# Mutating a minibinder against a Streptomycetaceae beta/gamma crystallin

A tryptophan, set in a strand between a glycine and an aspartate, was the most distinctive residue of the site on this target, a beta/gamma crystallin from Streptomycetaceae. An 86-residue minibinder was mutated against it in rounds, each starting from the best design so far, called the baseline. All structures and binding effects were computed, and would need confirming by experiment.

Target sequence: MLSRRTPLRVAVAALGAAAALALTTSAPAFAANEGDHWLSTPNCTADQKIELHLYTDGLYHDFQAINPTRTDGHCEFALLDGRFGWDSYSGAESPWYYDGPGHSYQAYVVDHTAGQVVYGIRN

Starting binder: QTTYKLDSRELDEDGTAEVDVRAEDDPDDVVALYLDLDEIAAPGDSVTSTDGDVTVTLTHSDETFPDGRPYRIIEVNGVEYPRLGF

The predicted pose of the binder on its target:
Amino acid sequence: MLSRRTPLRVAVAALGAAAALALTTSAPAFAANEGDHWLSTPNCTADQKIELHLYTDGLYHDFQAINPTRTDGHCEFALLDGRFGWDSYSGAESPWYYDGPGHSYQAYVVDHTAGQVVYGIRN
Amino acid sequence: QTTYKLDSRELDEDGTAEVDVRAEDDPDDVVALYLDLDEIAAPGDSVTSTDGDVTVTLTHSDETFPDGRPYRIIEVNGVEYPRLGF
Repeated sequence: MLSRRTPLRVAVAALGAAAALALTTSAPAFAANEGDHWLSTPNCTADQKIELHLYTDGLYHDFQAINPTRTDGHCEFALLDGRFGWDSYSGAESPWYYDGPGHSYQAYVVDHTAGQVVYGIRN
Repeated sequence: QTTYKLDSRELDEDGTAEVDVRAEDDPDDVVALYLDLDEIAAPGDSVTSTDGDVTVTLTHSDETFPDGRPYRIIEVNGVEYPRLGF
């Protein structure tokens, strides 16, 4: 029996607002988690990306994605908010996930060949 | 015969896992299977979904992530992928 639900992973598109620092009203340039946070194991590498995007409430909020850049085919790349989120074995970049109030995403990489796990920051 | 490989999985807040598998020889051939995690609440439980030539099984392992979420063993057409973490 098949479950027929619409996936949520494509609900958030990157807004592409390249001028995020010009658009924020806070002083996040020195205190915020925005930026690239690289995760590496012997066989796996990914960029935990945190960016401010314009959200549907008219305010800028953090969004998070994980972008794998190296895999031996046995790497798992995950972006999780508690018990929910995204993981992938293919090396594809995740959707952008809303990481504003009520959410606290953390990336991690599992290197099944090396038997290692590395965790990113929790935003 | 098309060989499908695990591509990704998304865990929804309502307890549904979407498992996307991709044909090895055709990157545009992606099959999405949906599995209800409430059916595998206990260690040892399995749930299976089939769409055409693709069957995906999730098995609840007795291991957990640090946040208490269970690790799950995933099989695509009988091919087992490694457990998440240890």

1. S8P placed a proline in the first strand of the starting binder, which had no reliable docking position. Predicted binding was reduced, and the mutation was dropped. The variant did not dock reliably either, so no contacts could explain the difference.

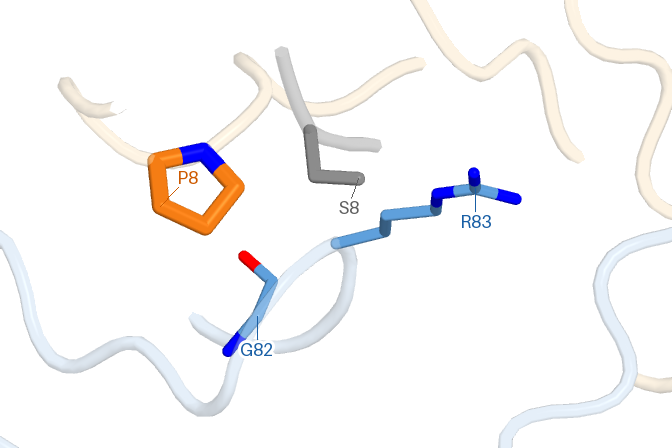
S8P near target Gly82 and Arg83, with the old binder overlaid on the new pose, the old side chain gray, the new one orange and target residues blue. The close-ups each come from a single predicted structure, whose polar contacts are dashed; the discussion ignores those that don't recur across predictions.

2. R83V replaced an arginine in the binder's seventh strand, still without defined contacts. The modelled interaction became far stronger, and this design became the baseline. The binder now settled into a definite pose, with its Val83 against target Glu76. A compact side chain that favors strands may have fitted where the long arginine could not.

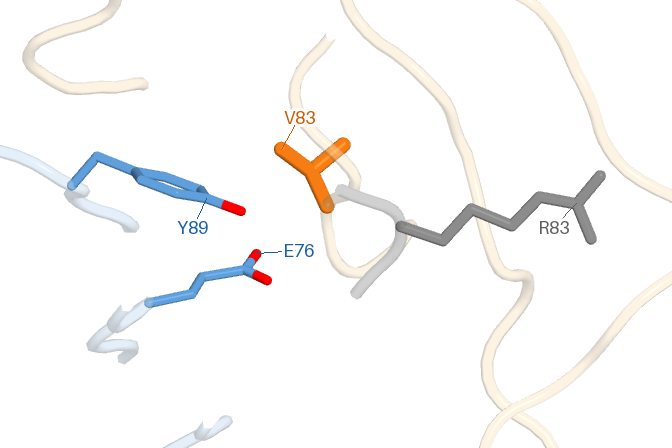
R83V with target Glu76 and Tyr89.

3. R9Y and F65M changed binder Arg9, which formed salt bridges with target Glu76 and Asp87, and loop residue Phe65, which lay against target Val110 and Val117. The pair gave a predicted loss and was discarded. Tyr9 kept the backbone hydrogen bond to Asp87 but neither salt bridge, while Met65 only grazed the target. Losing either the charge or the aromatic packing could have been responsible.

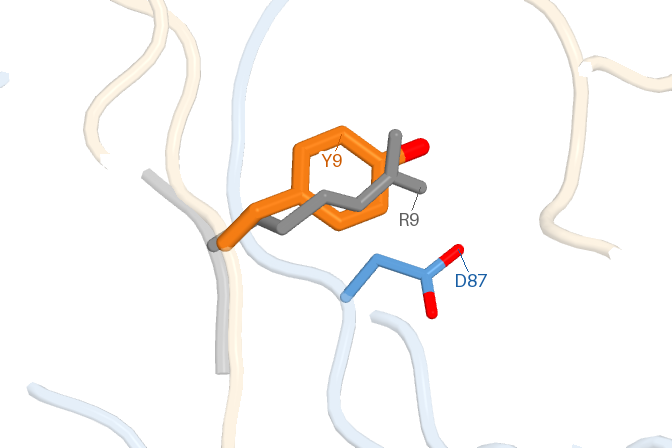
R9Y with target Asp87.

4. H60Q altered a residue in the binder's fifth strand that had no lasting target contact. Predicted binding was essentially unchanged, and the baseline stayed. The glutamine also made no steady contact, and packing by binder Arg69 and Val83 lapsed without evident cost.

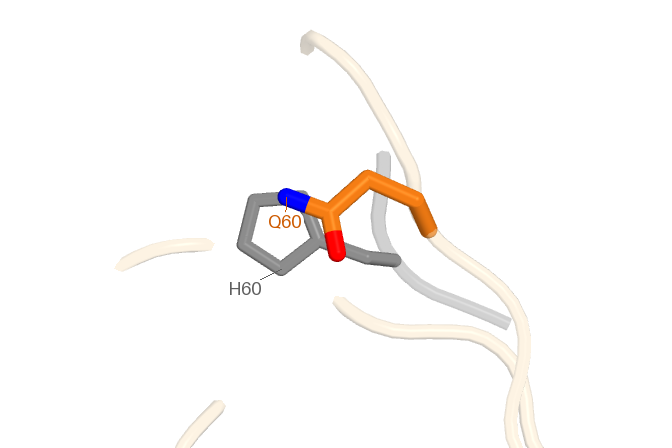
H60Q, with no target residue near enough to draw.

5. E10T shortened binder Glu10, a first-strand residue hydrogen-bonded to target Tyr97. The modelled interaction held about level, and the mutation was not kept. Thr10 only brushed target Gly85, Trp86 and Tyr97, suggesting that the hydrogen bond had contributed little.

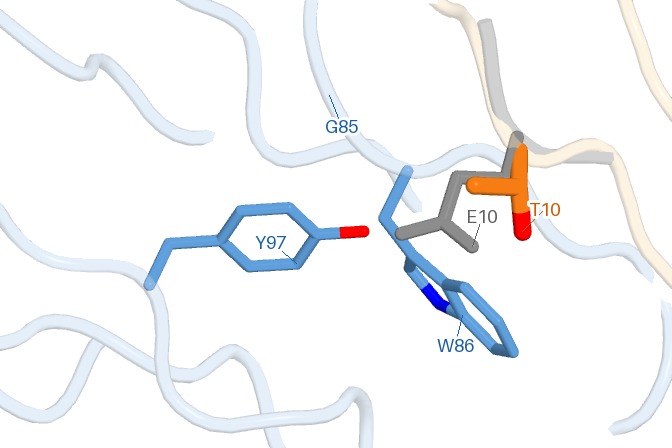
E10T with target Gly85, Trp86 and Tyr97.

6. L11K and V47T changed binder Leu11, which rested on target Arg83 and paired with the Gly85 backbone, and Val47, a fourth-strand residue outside the interface. Predicted binding improved, and both were carried forward. Lys11 kept the backbone pairing, and binder Phe86 gained packing on target Gly85 and Trp86. The lysine also put a positive charge near target Arg83, normally unfavorable, so its own contacts did not explain the gain.

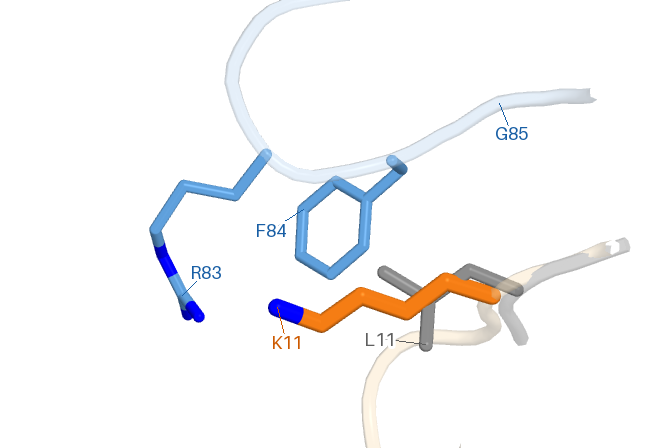
L11K with target Arg83, Phe84 and Gly85.

7. P66M and F86H altered two binder loop residues: Pro66 touched target Val117, and Phe86 spread across target Leu80, Arg83 and Gly85 to Asp87. The modelled interaction weakened, so neither was retained. Met66 made only glancing contacts, and His86 packed on just Leu80 and Arg83, adding a backbone hydrogen bond to the latter. Reduced nonpolar contact at either position was a plausible cause.

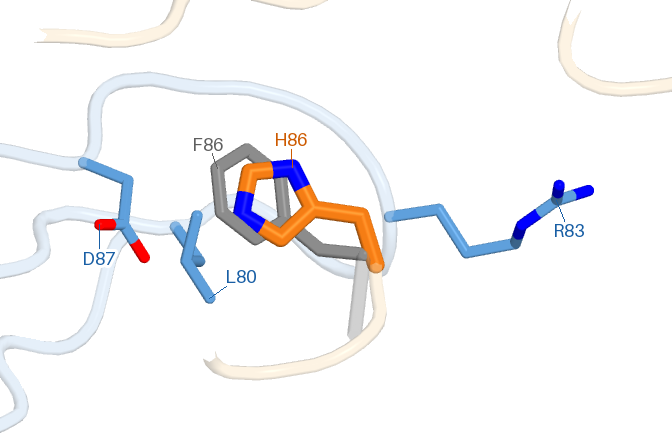
F86H with target Leu80, Arg83 and Asp87.

8. E13G, L35F and G85P came together. Of the three binder residues, only Glu13, in the loop after the first strand, had a steady contact, with target Phe84. The result was a predicted gain and a new baseline. The pose shifted, Gly13 paired backbone to backbone with target Arg83, and binder Lys11 reached the backbone of target Gly82. Glycine's flexibility may have allowed this fit, although Phe35 and Pro85, both off the interface, could have acted indirectly.

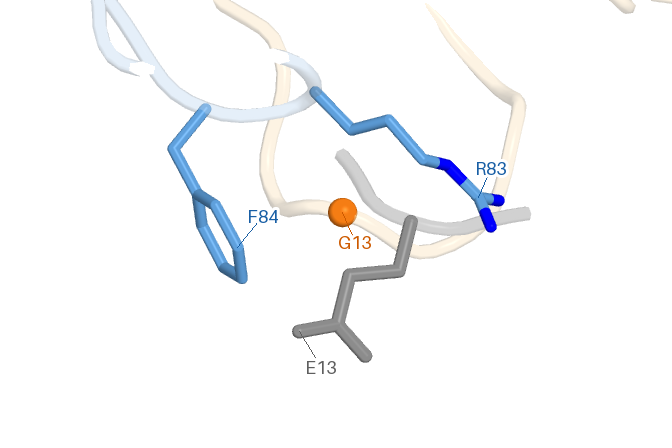
E13G with target Arg83 and Phe84.

9. K11L reverted binder Lys11, which now hydrogen-bonded to target Gly82 and lay along Arg83, Phe84 and Gly85. Predicted binding was reduced, and lysine stayed. Leucine retained the Gly85 backbone pairing but packed only on Arg83. This isolated change suggested that lysine's reach and polar tip were useful in the shifted pose.

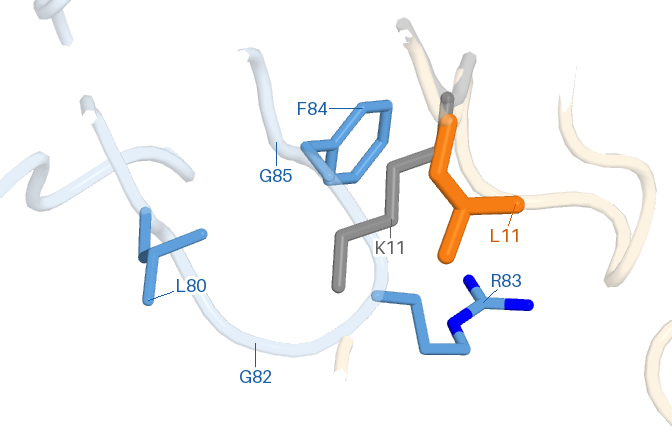
K11L with target Leu80 and Gly82 to Gly85.

10. R9G removed the side chain of binder Arg9, which held target Asp87 through packing, a salt bridge and backbone pairing. A large predicted loss followed, leaving the baseline in place. The binder docked differently, with Gly9 paired to target Val117. Glycine offers little packing and tends to loosen strands, which probably undermined the earlier alignment.

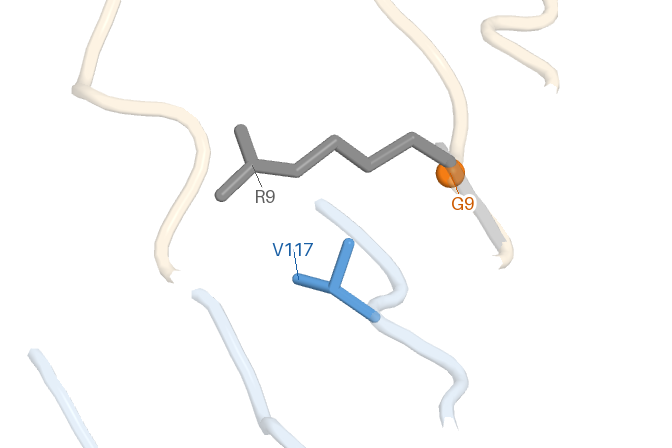
R9G with target Val117.

11. L6Q and L84S made two binder leucines polar: Leu6 touched target Tyr89, while loop residue Leu84 nestled among target Glu76, Tyr108 and Val110. The modelled interaction became much weaker, and both were dropped. In a shifted pose, Gln6 still touched Tyr89, and Ser84 hydrogen-bonded to Glu76 and Tyr108 but lost Val110. The new polar bonds apparently could not replace hydrophobic packing, though neither mutation was tested alone.

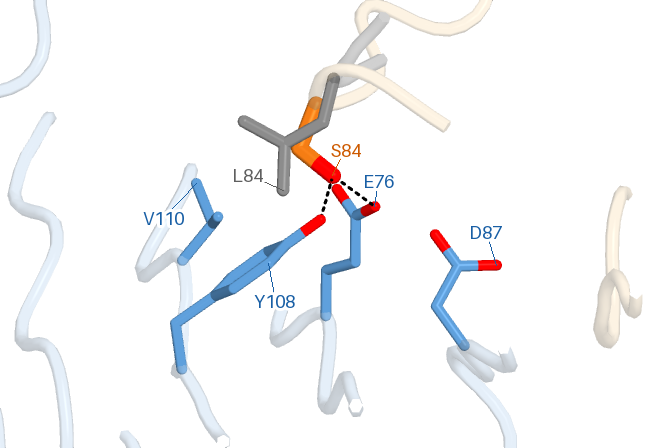
L84S with target Glu76, Asp87, Tyr108 and Val110.

12. D7P and D12N changed binder Asp7, whose backbone bonded to target Ser88, Tyr89 and Ser90, and Asp12, which skimmed target Arg83 and Phe84. Predicted binding was sharply reduced, and the baseline stood. No dependable pose remained. Proline lacks a backbone amide hydrogen and could have broken the strand pairing, but the removal of two negative charges might also have mattered.

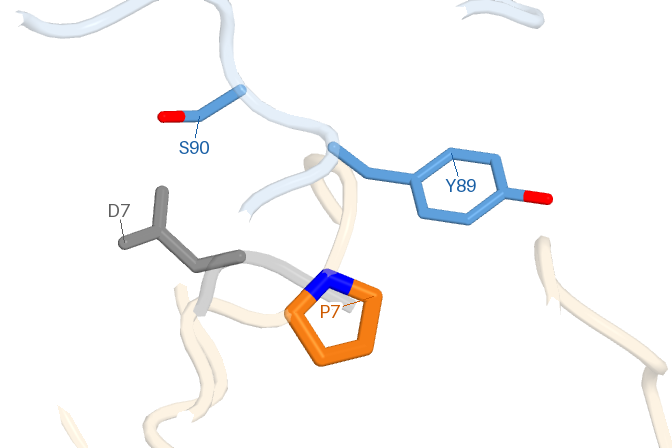
D7P overlaid on the earlier pose, with target Tyr89 and Ser90.

13. D7K reversed the charge of the same binder residue, alongside target Ser88 to Ser90. It brought a large predicted loss and was rejected. Docking again became uncertain, although lysine can form ordinary backbone bonds. The aspartate side chain therefore seemed to matter, for reasons its backbone contacts did not reveal.

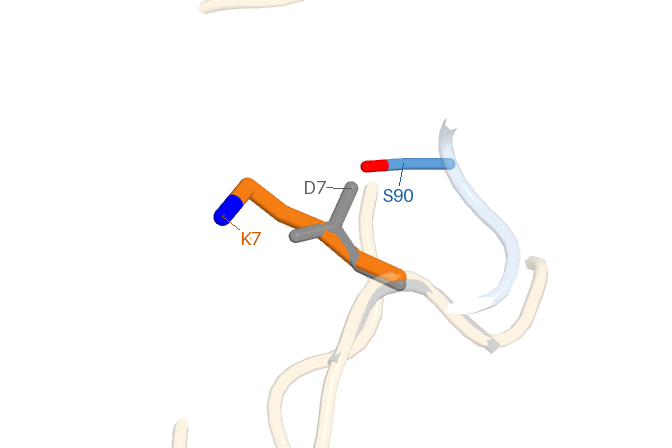
D7K overlaid on the earlier pose, with target Ser90.

14. R9I, E10Q and K11Y rewrote the binder stretch facing target Asp87, Tyr97 and Gly82 to Gly85. Predicted binding was about unchanged, and the baseline was kept. Ile9 and Tyr11 preserved the backbone pairing, Gln10 leaned on target Trp86, and Tyr11 covered target Leu80, Phe84 and Gly85. The Arg9 salt bridge appeared replaceable, though a new one between binder Asp38 and target Arg83 may have compensated.

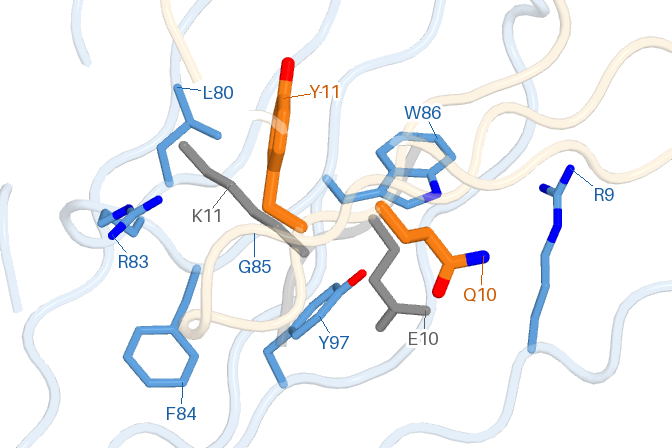
K11Y and E10Q with target residues including Leu80, Phe84, Trp86 and Tyr97.

15. L6I, S8Q and K11T altered the binder's first strand, where Leu6 met target Tyr89, Ser8 met Trp86 and Ser88, and Lys11 met Gly82 to Gly85. The modelled interaction weakened greatly, and none was kept. Ile6 and Gln8 held their partners, with Gln8 adding a hydrogen bond to Trp86, but Thr11 retained only backbone pairing. The pose shifted, and binder Gly13 lost its pairing with target Arg83. The short threonine was a likely contributor, consistent with round 9.

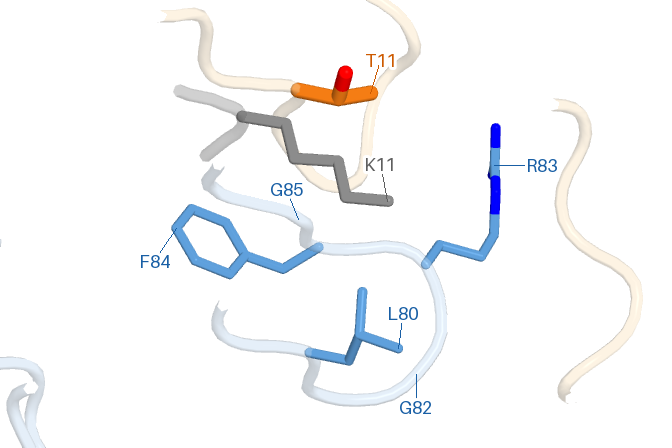
K11T with target Leu80 and Gly82 to Gly85.

16. G13S, R69E and Y81R changed binder residues that contacted target Arg83, Tyr119 and Tyr89, respectively. The predicted loss was large, and the set was discarded. The variant could not be placed reliably, so lost loop flexibility, charge reversal and lost aromatic packing all remained possible causes.

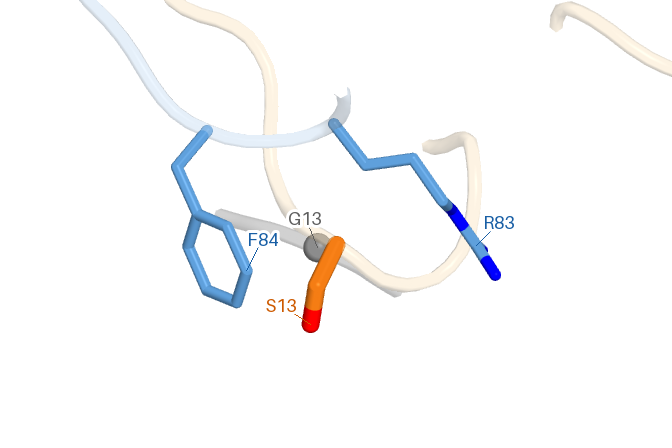
G13S overlaid on the earlier pose, with target Arg83 and Phe84.

17. G13E and V83H replaced binder Gly13, paired with target Arg83, and binder Val83, next to target Glu76. Predicted binding was greatly reduced, and the baseline remained. No convincing pose emerged. Earlier designs had docked with Glu13, so suspicion fell more on the bulky histidine, although its effect was not isolated.

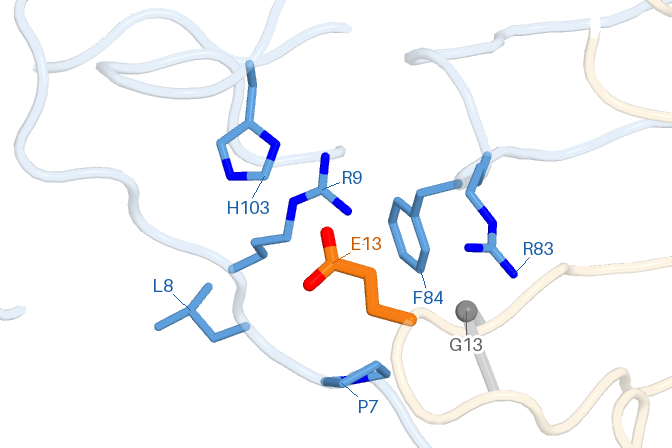
G13E with target residues including Arg83, Phe84 and His103.

The best design was the baseline from round 8, carrying L11K, E13G, L35F, V47T, R83V and G85P. It had a confidently modelled interface and far better predicted binding than the start.

Final binder: QTTYKLDSREKDGDGTAEVDVRAEDDPDDVVALYFDLDEIAAPGDSTTSTDGDVTVTLTHSDETFPDGRPYRIIEVNGVEYPVLPF

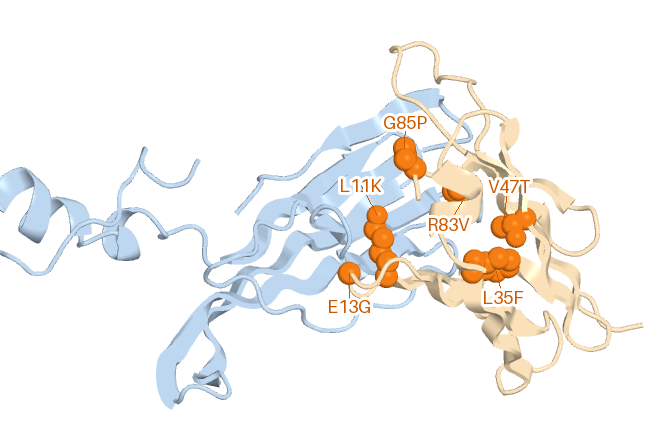
The final complex, with the target pale blue, the binder pale orange and side chains that differ from the start as orange spheres.

Overall, the predictions favored a binder that paired its backbone along target Arg83 to Ser90, using binder positions 7, 9, 11 and 13. They preferred aspartate at 7, a side chain able to pack on target Asp87 at 9, and a far-reaching residue at 11. Arginine and lysine filled the last two roles, with isoleucine and tyrosine tolerated in combination. Glycine was favored at 13, though it was never tested alone.

On the neighboring patch of target Glu76, Tyr108, Val110 and His112, the predictions favored a compact valine at binder position 83, the clearest single gain. Combined mutations also pointed toward keeping binder Leu84 and Phe65 hydrophobic, Tyr81 against target Tyr89, and Arg69 against target Tyr119. They argued against proline or lysine at binder position 7, glycine at 9, leucine or threonine at 11, bulky polar residues at 83 and, less certainly, a small polar residue at 84.